# Varying a nanobody against ZapA

The starting design was a nanobody whose CDR3 loop lay alongside a strand of ZapA, a cell division protein from Aminobacterium. All structures and binding changes described here were computed, and none was observed in an experiment.

Target sequence: MSIPVRDVTLKLGKKEYHLKTTLNEESYGRVVSLLKESADKIGKETGQEHLLLLVSLHLAYCLDHANETFEDIIQKYSPGENSRP

Starting nanobody: QVQLQESGGGLVQAGGSLRLSCAASGRPISTYATGWYRQAPGKEREFVATILTGGDTYYADSVKGRFTISRDNAKNTVYLQMNSLKPEDTAVYYCAALEPFFVPSDGDIEDLAYWGQGTQVTVSS

Co-folded model of the target and the binder:
């Protein structure tokens, strides 16, 4: 027996994907919107496999950049605190 | 990222009760679908109960009416209250926290979970 999840269908590029998710409707909407925004930047003539790869790379880059910025902000606004391990 | 520690296992007579705890650290447990699984010697791991991020609960048929899963967000802990225990409930009980995630419709979402190390429950007749 498997845990209860929601069935969803995601269209990206030329294909639909049938998936299970534990996300609620609001979070699912935000995640899919980010994915589609990335895909829109890549161009319509990209093959499906390369589209997915380039979307993945773009989102990974954005995540990496966001993590670095967050760490810089924490350091900048906690200079007198010696709580880092 | 989330680390899980089970506790509360032990030896109990049939008909007795135990409460298992799954204490989480690193991330709020409320952001995960969290569940209990069990594995008896020589058997495959089986689903016991889950509590979703929104609070909905689901149970295996074999434990419905006897087990209750709950979550205390202030303590960052998920509990499994086990009543009316039977010898067939004897197993190692594992806590698992699932990130909100996507898998193919024919996929096994449990493969992406964070797992605790397990706690032994032994029910004597």
């Amino acid at each position: 027996m498997s845990i209860p999840v929601r069935d969803v269908t995601l269209k990206l590029g030329k294909k639909e994907y049938h998936l299970k998710t534990t996300l609620n409707e609001e979070s699912y909407g935000r995640v899919v919107s980010l994915l589609k925004e990335s895909a829109d930047k890549i161009g319509k003539e990209t093959g499906q496999e390369h589209l997915l790869l380039l979307v993945s790379l773009h989102l990974a880059y954005c995540l990496d950049h966001a993590n670095e910025t967050f760490e810089d902000i924490i350091q900048k606004y906690s200079p007198g605190e010696n709580s880092r391990p | 990222q989330v680390q899980l520690q089970e506790s509360g296992g032990g030896l109990v007579q049939a008909g007795g009760s135990l409460r298992l705890s799954c204490a989480a650290s690193g991330r709020p447990i409320s952001t995960y679908a969290t569940g209990w699984y069990r594995q008896a010697p020589g058997k495959e791991r089986e689903f016991v109960a889950t509590i979703l991020t929104g609070g909905d609960t689901y149970y295996a048929d074999s434990v419905k009416g006897r087990f209750t899963i709950s979550r205390d967000n202030a303590k960052n802990t998920v509990y499994l209250q086990m009543n009316s225990l039977k010898p067939e409930d004897t197993a190692v009980y594992y806590c698992a926290a699932l990130e909100p995630f996507f898998v193919p419709s024919d996929g096994d979402i449990e493969d992406l979970a964070y797992w605790g190390q397990g706690t032994q429950v032994t029910v004597s007749s």

Residues are numbered sequentially along each chain, with no antibody scheme. The binder's Phe101, Val103 and Ser105 made backbone hydrogen bonds along ZapA from His18 to Thr22, while its Phe102 rested on a largely hydrophobic patch formed by the target's Leu19, Thr21, Leu23 and helical residues Tyr28 and Val31. Near ZapA's N-terminus, the binder's Tyr37 and Leu98 met Ile3, and its Thr50 and Tyr58 met Pro4. This design was the first lead.

## 1. E110W

Glu110 in CDR3 only grazed ZapA's Met1, Ser2 and Ile3. The model said E110W left the interface about as strong as before. The tryptophan settled against Ile3, and the binder's Phe47 reached Ser2, but the added contact brought no clear advantage and the lead stayed.

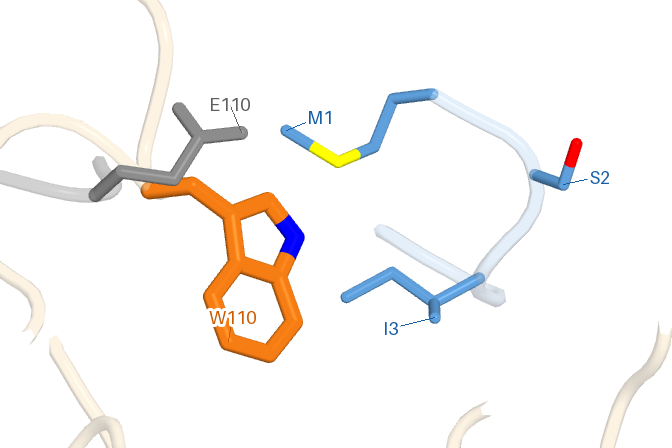
E110W beside ZapA's Met1, Ser2 and Ile3, with the old side chain gray, the new one orange and target residues blue. The close-ups each come from a single predicted structure, whose polar contacts are dashed; only those that persist from model to model count as bonds in the text.

## 2. F101Y

Phe101 in CDR3 held the target's Thr21 and Thr22 through its backbone. Swapped into the current lead, F101Y did not appreciably alter predicted binding and was not kept. Tyrosine made the same hydrogen bonds, which suggests its extra hydroxyl had little to do.

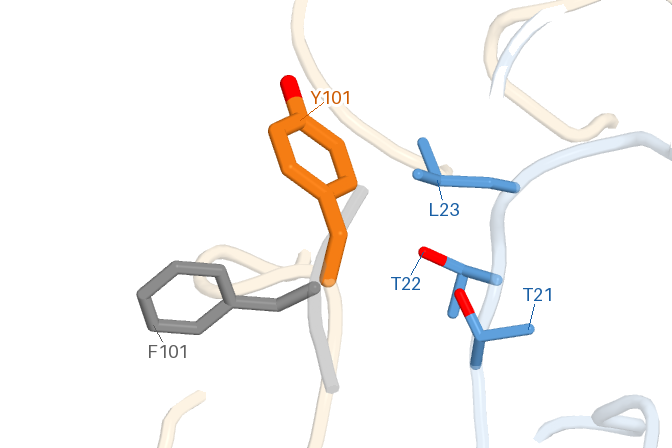
F101Y with the target's Thr21, Thr22 and Leu23.

## 3. F101L/P104W/S105D

Along CDR3, Phe101 bonded to ZapA's Thr21 and Thr22, Pro104 skimmed His18 through Lys20, and Ser105 hydrogen-bonded to that same stretch. The modeled complex suggested that F101L/P104W/S105D left binding about level, so the lead stood. Trp104 leaned on the target's Tyr17 and Leu19, while Asp105 lost serine's side-chain bonds. Backbone pairing survived, and the gains and losses may have canceled.

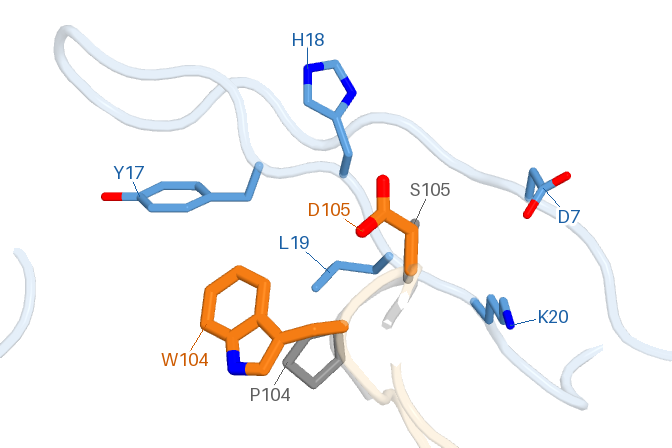
P104W and S105D near ZapA's Asp7 and Tyr17 through Lys20.

## 4. T53S/V103E

Thr53 in CDR2 had no lasting contact with the target, whereas Val103 in CDR3 paired backbones with ZapA's Lys20 and lay against it. When T53S/V103E was modeled, the complex was destabilized. No reliable pose emerged. Glutamate might seem a natural partner for lysine, but a compact nonpolar group may better suit lysine's hydrocarbon stem.

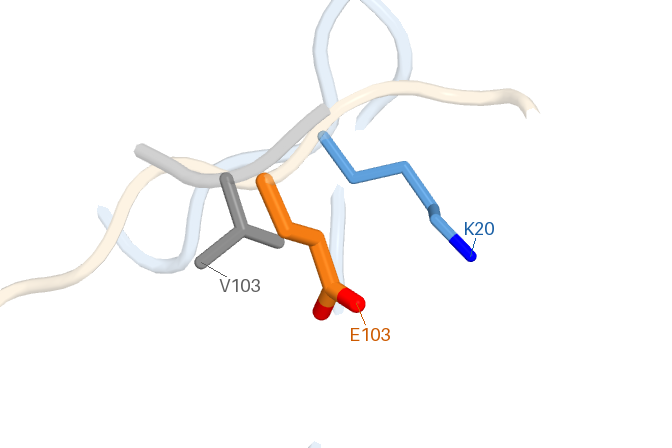
V103E next to the target's Lys20.

## 5. Y58M/V103T

Tyr58 in CDR2 covered the target's Pro4, and Val103 sat against its Lys20. According to the model, Y58M/V103T weakened the interface. The binder could not be placed with confidence. Threonine adds polarity to valine's shape, and methionine lacks a ring to lay against proline, so either change could have been responsible.

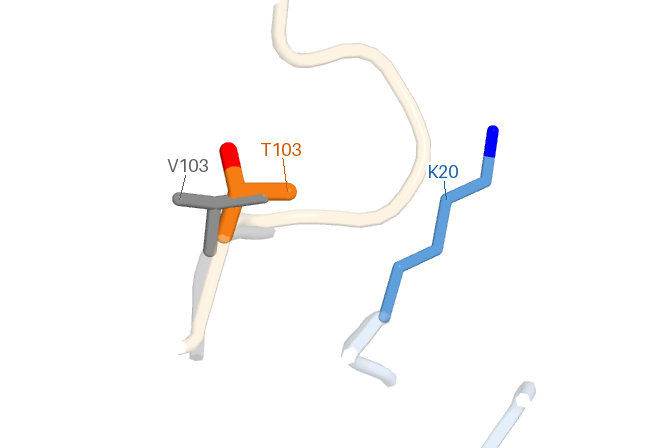
V103T alongside ZapA's Lys20.

## 6. F101I/G107A

Both CDR3 residues used their backbones, Phe101 to reach ZapA's Thr21 and Thr22, and Gly107 to reach Lys20. Introduced together, F101I/G107A boosted predicted binding, and this variant became the current lead. Ile101 kept the backbone bonds and added contact with the target's Leu23, while Ala107 merely brushed Lys20. The new hydrophobic contact may have helped, although neither change was tested alone.

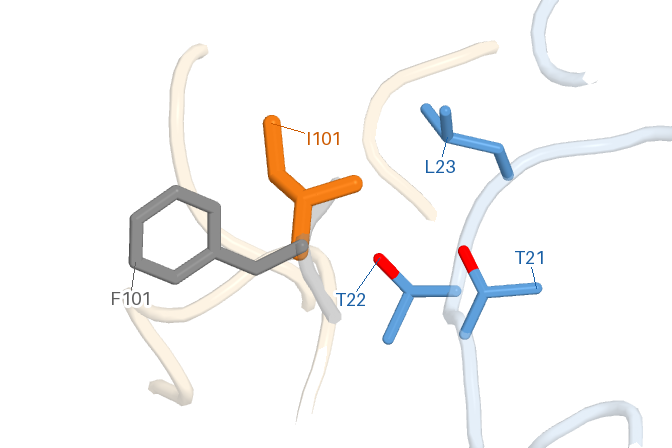
F101I beside the target's Thr21, Thr22 and Leu23.

## 7. Y58F/F102Q

The binder's Tyr58 touched ZapA's Pro4, and its Phe102 occupied the patch of Thr21, Leu23, Tyr28 and Val31. The modeled complex indicated that Y58F/F102Q loosened binding relative to the current lead. Phe58 still met Pro4, but Gln102 left the patch to pair with the target's Lys20, and the binder's Pro100 took over Ile101's backbone bonds. The loop had apparently slipped by a residue, and losing the ring from the patch was the likelier cost.

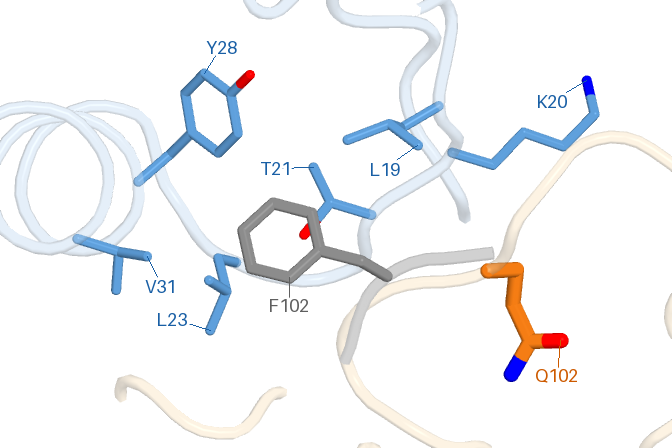
F102Q among target residues including Lys20, Leu23, Tyr28 and Val31.

## 8. T50S/L52R/I101F

In CDR2, Thr50 contacted ZapA's Pro4 and Leu52 its Thr22, while Ile101 in CDR3 lay against its Leu23. Modeling T50S/L52R/I101F gave a less stable complex. Arg52 touched Pro4 and Thr22 and bonded to Leu23's backbone, but came close to the target's Arg6. Phe101 lost the Leu23 contact, and the binder's Tyr58 left Pro4. Charge repulsion and lost packing may have outweighed the gains.

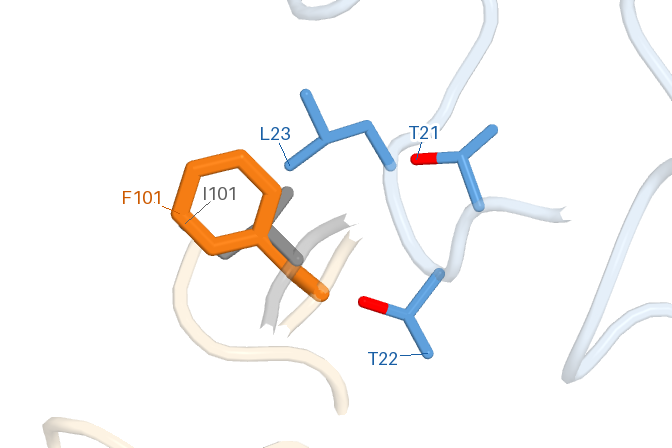
I101F with ZapA's Thr21, Thr22 and Leu23.

## 9. I101V/V103I

The binder's Ile101 and Val103 rested on the target's Leu23 and Lys20, respectively. The model said I101V/V103I weakened the interface. Val101 preserved its predecessor's contacts, but Ile103 retained only the backbone bond to Lys20. The binder's Ser105 also lost its bonds to ZapA's His18, and Tyr58 came off Pro4. Even a little extra bulk at 103 may have disturbed the strand pairing.

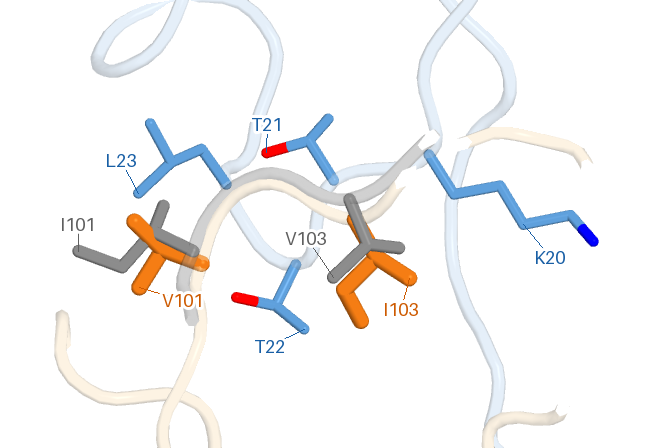
I101V and V103I along the target's Lys20 through Leu23.

## 10. L52T/V103Q/S105A

The binder's Leu52 touched ZapA's Thr22, while Val103 and Ser105 gripped the strand from His18 to Lys20. Placed in the current lead, L52T/V103Q/S105A impaired predicted binding. The pose was too uncertain to read. Alanine cannot make serine's side-chain hydrogen bonds and glutamine is longer and more polar than valine, so a poorer hold on the strand is plausible.

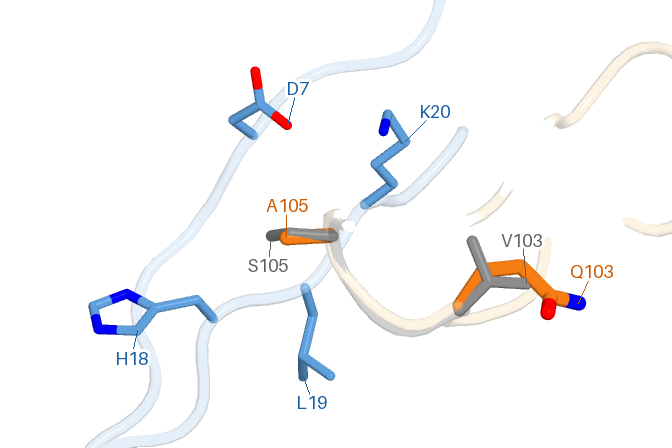
V103Q and S105A near ZapA's Asp7, His18, Leu19 and Lys20.

## 11. L98G/F102H

In CDR3, Leu98 pressed against the target's Ile3, and Phe102 against the patch around Tyr28. The modeling suggested that L98G/F102H greatly loosened binding. No dependable arrangement was found. Glycine removes a side chain and histidine offers a smaller, more polar ring, so both hydrophobic sites probably suffered.

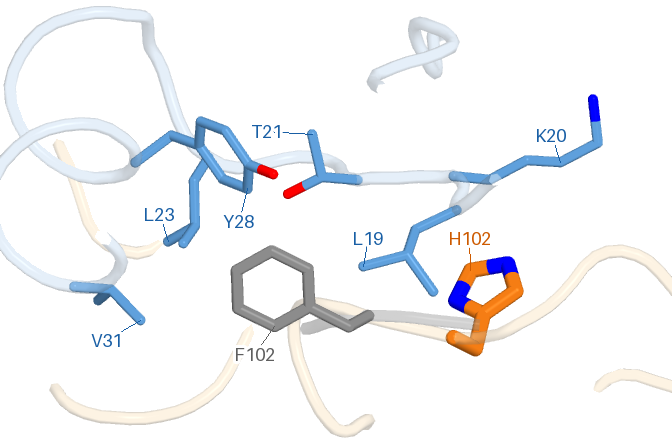
F102H with target residues including Thr21, Leu23, Tyr28 and Val31.

## 12. F102L/V103F

The binder's Phe102 covered ZapA's hydrophobic patch, and its neighbor Val103 lay on Lys20. When F102L/V103F was modeled, the complex was severely destabilized. Without a trustworthy pose the cause remained open, but moving the ring along the sequence may have underfilled the patch and crowded the strand.

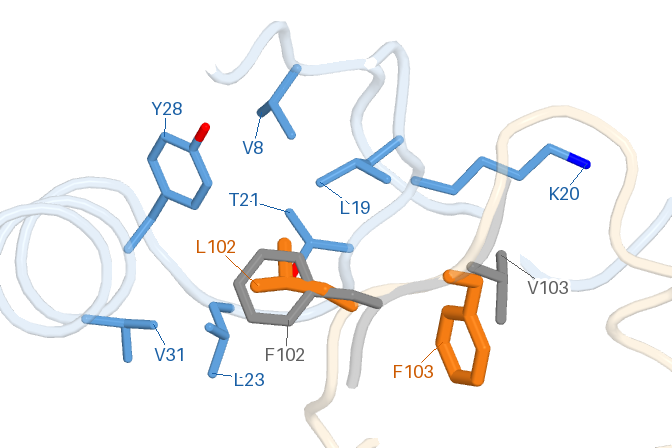
F102L and V103F amid ZapA residues including Lys20, Leu23, Tyr28 and Val31.

## 13. D56V/I101Y/V103D

Asp56 in CDR2 scarcely reached the target's Asn24, while Ile101 and Val103 contacted its Leu23 and Lys20. In the model, D56V/I101Y/V103D weakened the interface sharply. The new contacts could not be assigned. Tyrosine had been tolerated at 101 in the starting design, which casts suspicion on the charge at 103 without clearing D56V.

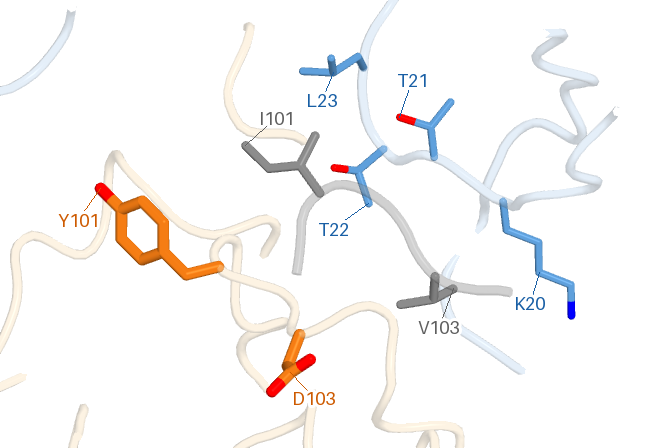
I101Y and V103D, overlaid on the earlier design's pose, beside ZapA's Lys20 through Leu23.

## 14. P104D

Pro104 in CDR3 made only glancing contact with ZapA's His18, Leu19 and Lys20. Swapped into the current lead, P104D made little difference to predicted binding and was set aside. Aspartate was equally peripheral, which probably explains the tolerance, though the binder's Ser105 lost its bond to Leu19.

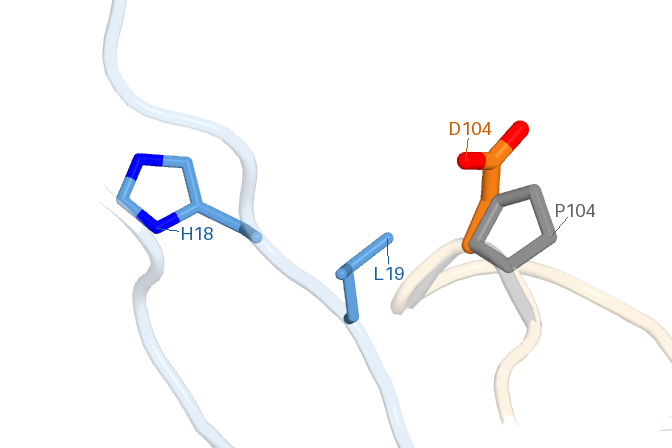
P104D near the target's His18 and Leu19.

## 15. D56T/F102L/S105F

The binder's Asp56 lay at the edge of ZapA's Asn24, its Phe102 filled the patch, and its Ser105 bonded to the strand around His18. The modeling suggested far looser binding for D56T/F102L/S105F than for the current lead. It produced no convincing pose. Losing both the ring at 102 and the small hydrogen-bonding side chain at 105 may have undermined the loop.

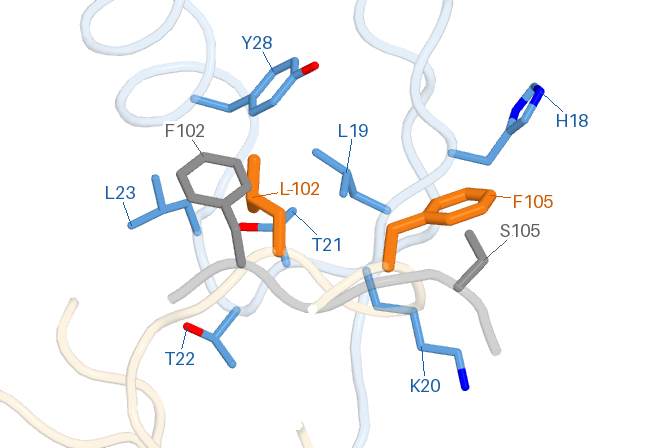
F102L and S105F, superimposed on the earlier design's pose, with ZapA's His18 through Leu23 and Tyr28.

## 16. I101F/V103P/P104D

In CDR3, Ile101 bonded to the target's Thr21 and Thr22 and touched Leu23, Val103 paired with its Lys20, and Pro104 hardly engaged. When I101F/V103P/P104D was modeled, the complex was stabilized, and the variant became the current lead.

The loop had shifted by a residue. Phe101 now occupied the patch of Thr21, Leu23, Tyr28 and Val31, and Phe102 paired with Lys20. Pro103 made little contact. Asp104 paired with ZapA's His18 and formed a salt bridge to Lys20, despite lying near the target's Asp7. Proline has no backbone NH to donate, so it may have encouraged the shift, with Phe101 supplying a ring for the patch. I101F and P104D had featured in earlier variants without benefit, so the combination may have mattered.

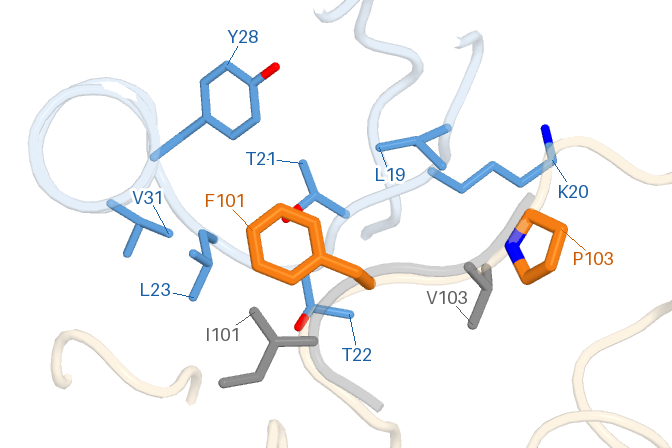
I101F and V103P with the target's Leu19 through Leu23, Tyr28 and Val31.

## 17. F102L

The binder's Phe102 now lay against ZapA's Lys20 and paired with its backbone. The model said F102L strengthened the interface, making this the current lead. Leu102 kept the backbone bond without the packing, and the binder's Asp104 lost its bond to His18, so the contacts do not explain the gain. Perhaps a smaller aliphatic side chain suited the site that Val103 once held.

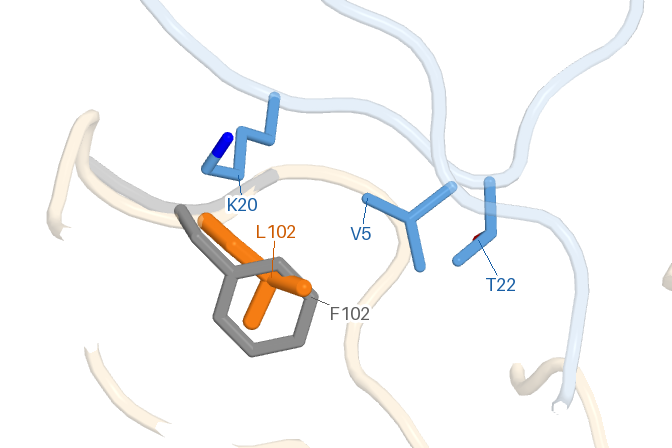
F102L beside ZapA's Val5, Lys20 and Thr22.

## 18. P103F

Pro103 in CDR3 only brushed the target's Lys20. Put into the current lead, P103F impaired predicted binding and was not kept. Phe103 gained contact with ZapA's Leu19, but proline's restraint on the loop may have been worth more.

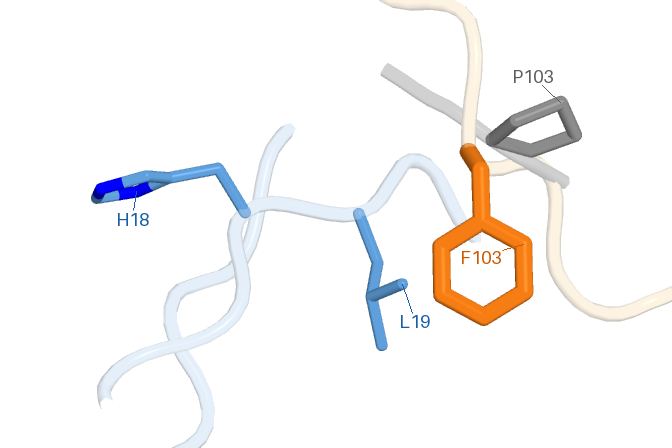
P103F next to the target's His18 and Leu19.

## What ZapA wants from a binder

The best design was variant 17, which differed from the start by F102L/V103P/P104D/G107A. Its predicted binding was far better than the starting design's, with moderate confidence in the modeled interface.

Final nanobody: QVQLQESGGGLVQAGGSLRLSCAASGRPISTYATGWYRQAPGKEREFVATILTGGDTYYADSVKGRFTISRDNAKNTVYLQMNSLKPEDTAVYYCAALEPFLPDSDADIEDLAYWGQGTQVTVSS

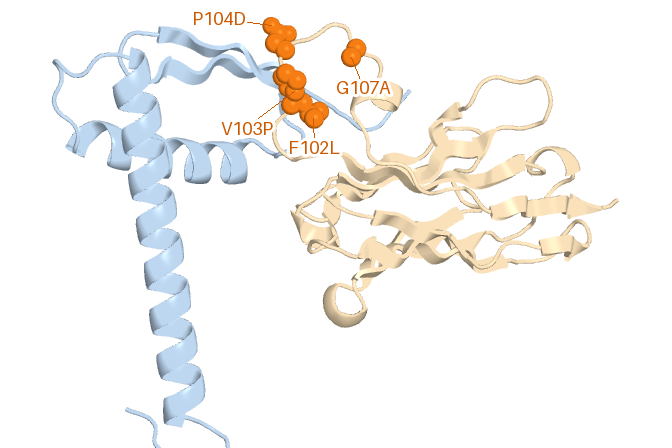
The final complex, with ZapA pale blue, the binder pale orange and side chains that differ from the start as orange spheres.

The predictions favor a CDR3 that pairs its backbone with ZapA around Lys20 to Thr22 and sets a phenylalanine on the patch of Thr21, Leu23, Tyr28 and Val31. That ring could come from binder position 102 or, after the shift, 101. The next residue, facing the target's Lys20, did best as a modest aliphatic one: Val103 originally, Leu102 later. In the shifted loop, the binder's Pro100 supplied the bonds to Thr21 and Thr22, proline was preferred to phenylalanine at 103, and Asp104 rested on ZapA's His18.

The favored design also kept the target's N-terminus covered, with the binder's Tyr37, Phe47 and Leu98 around Ile3, and its Thr50 and Tyr58 on Pro4.

The predictions disfavor leaving the patch without its phenylalanine, putting polar or bulky residues in the aliphatic site beside Lys20, and bringing positive charge near ZapA's Arg6, though these lessons rest mostly on combined changes. Added contact alone was no guarantee of a predicted gain, and the side chain a position needed depended on where the loop placed it.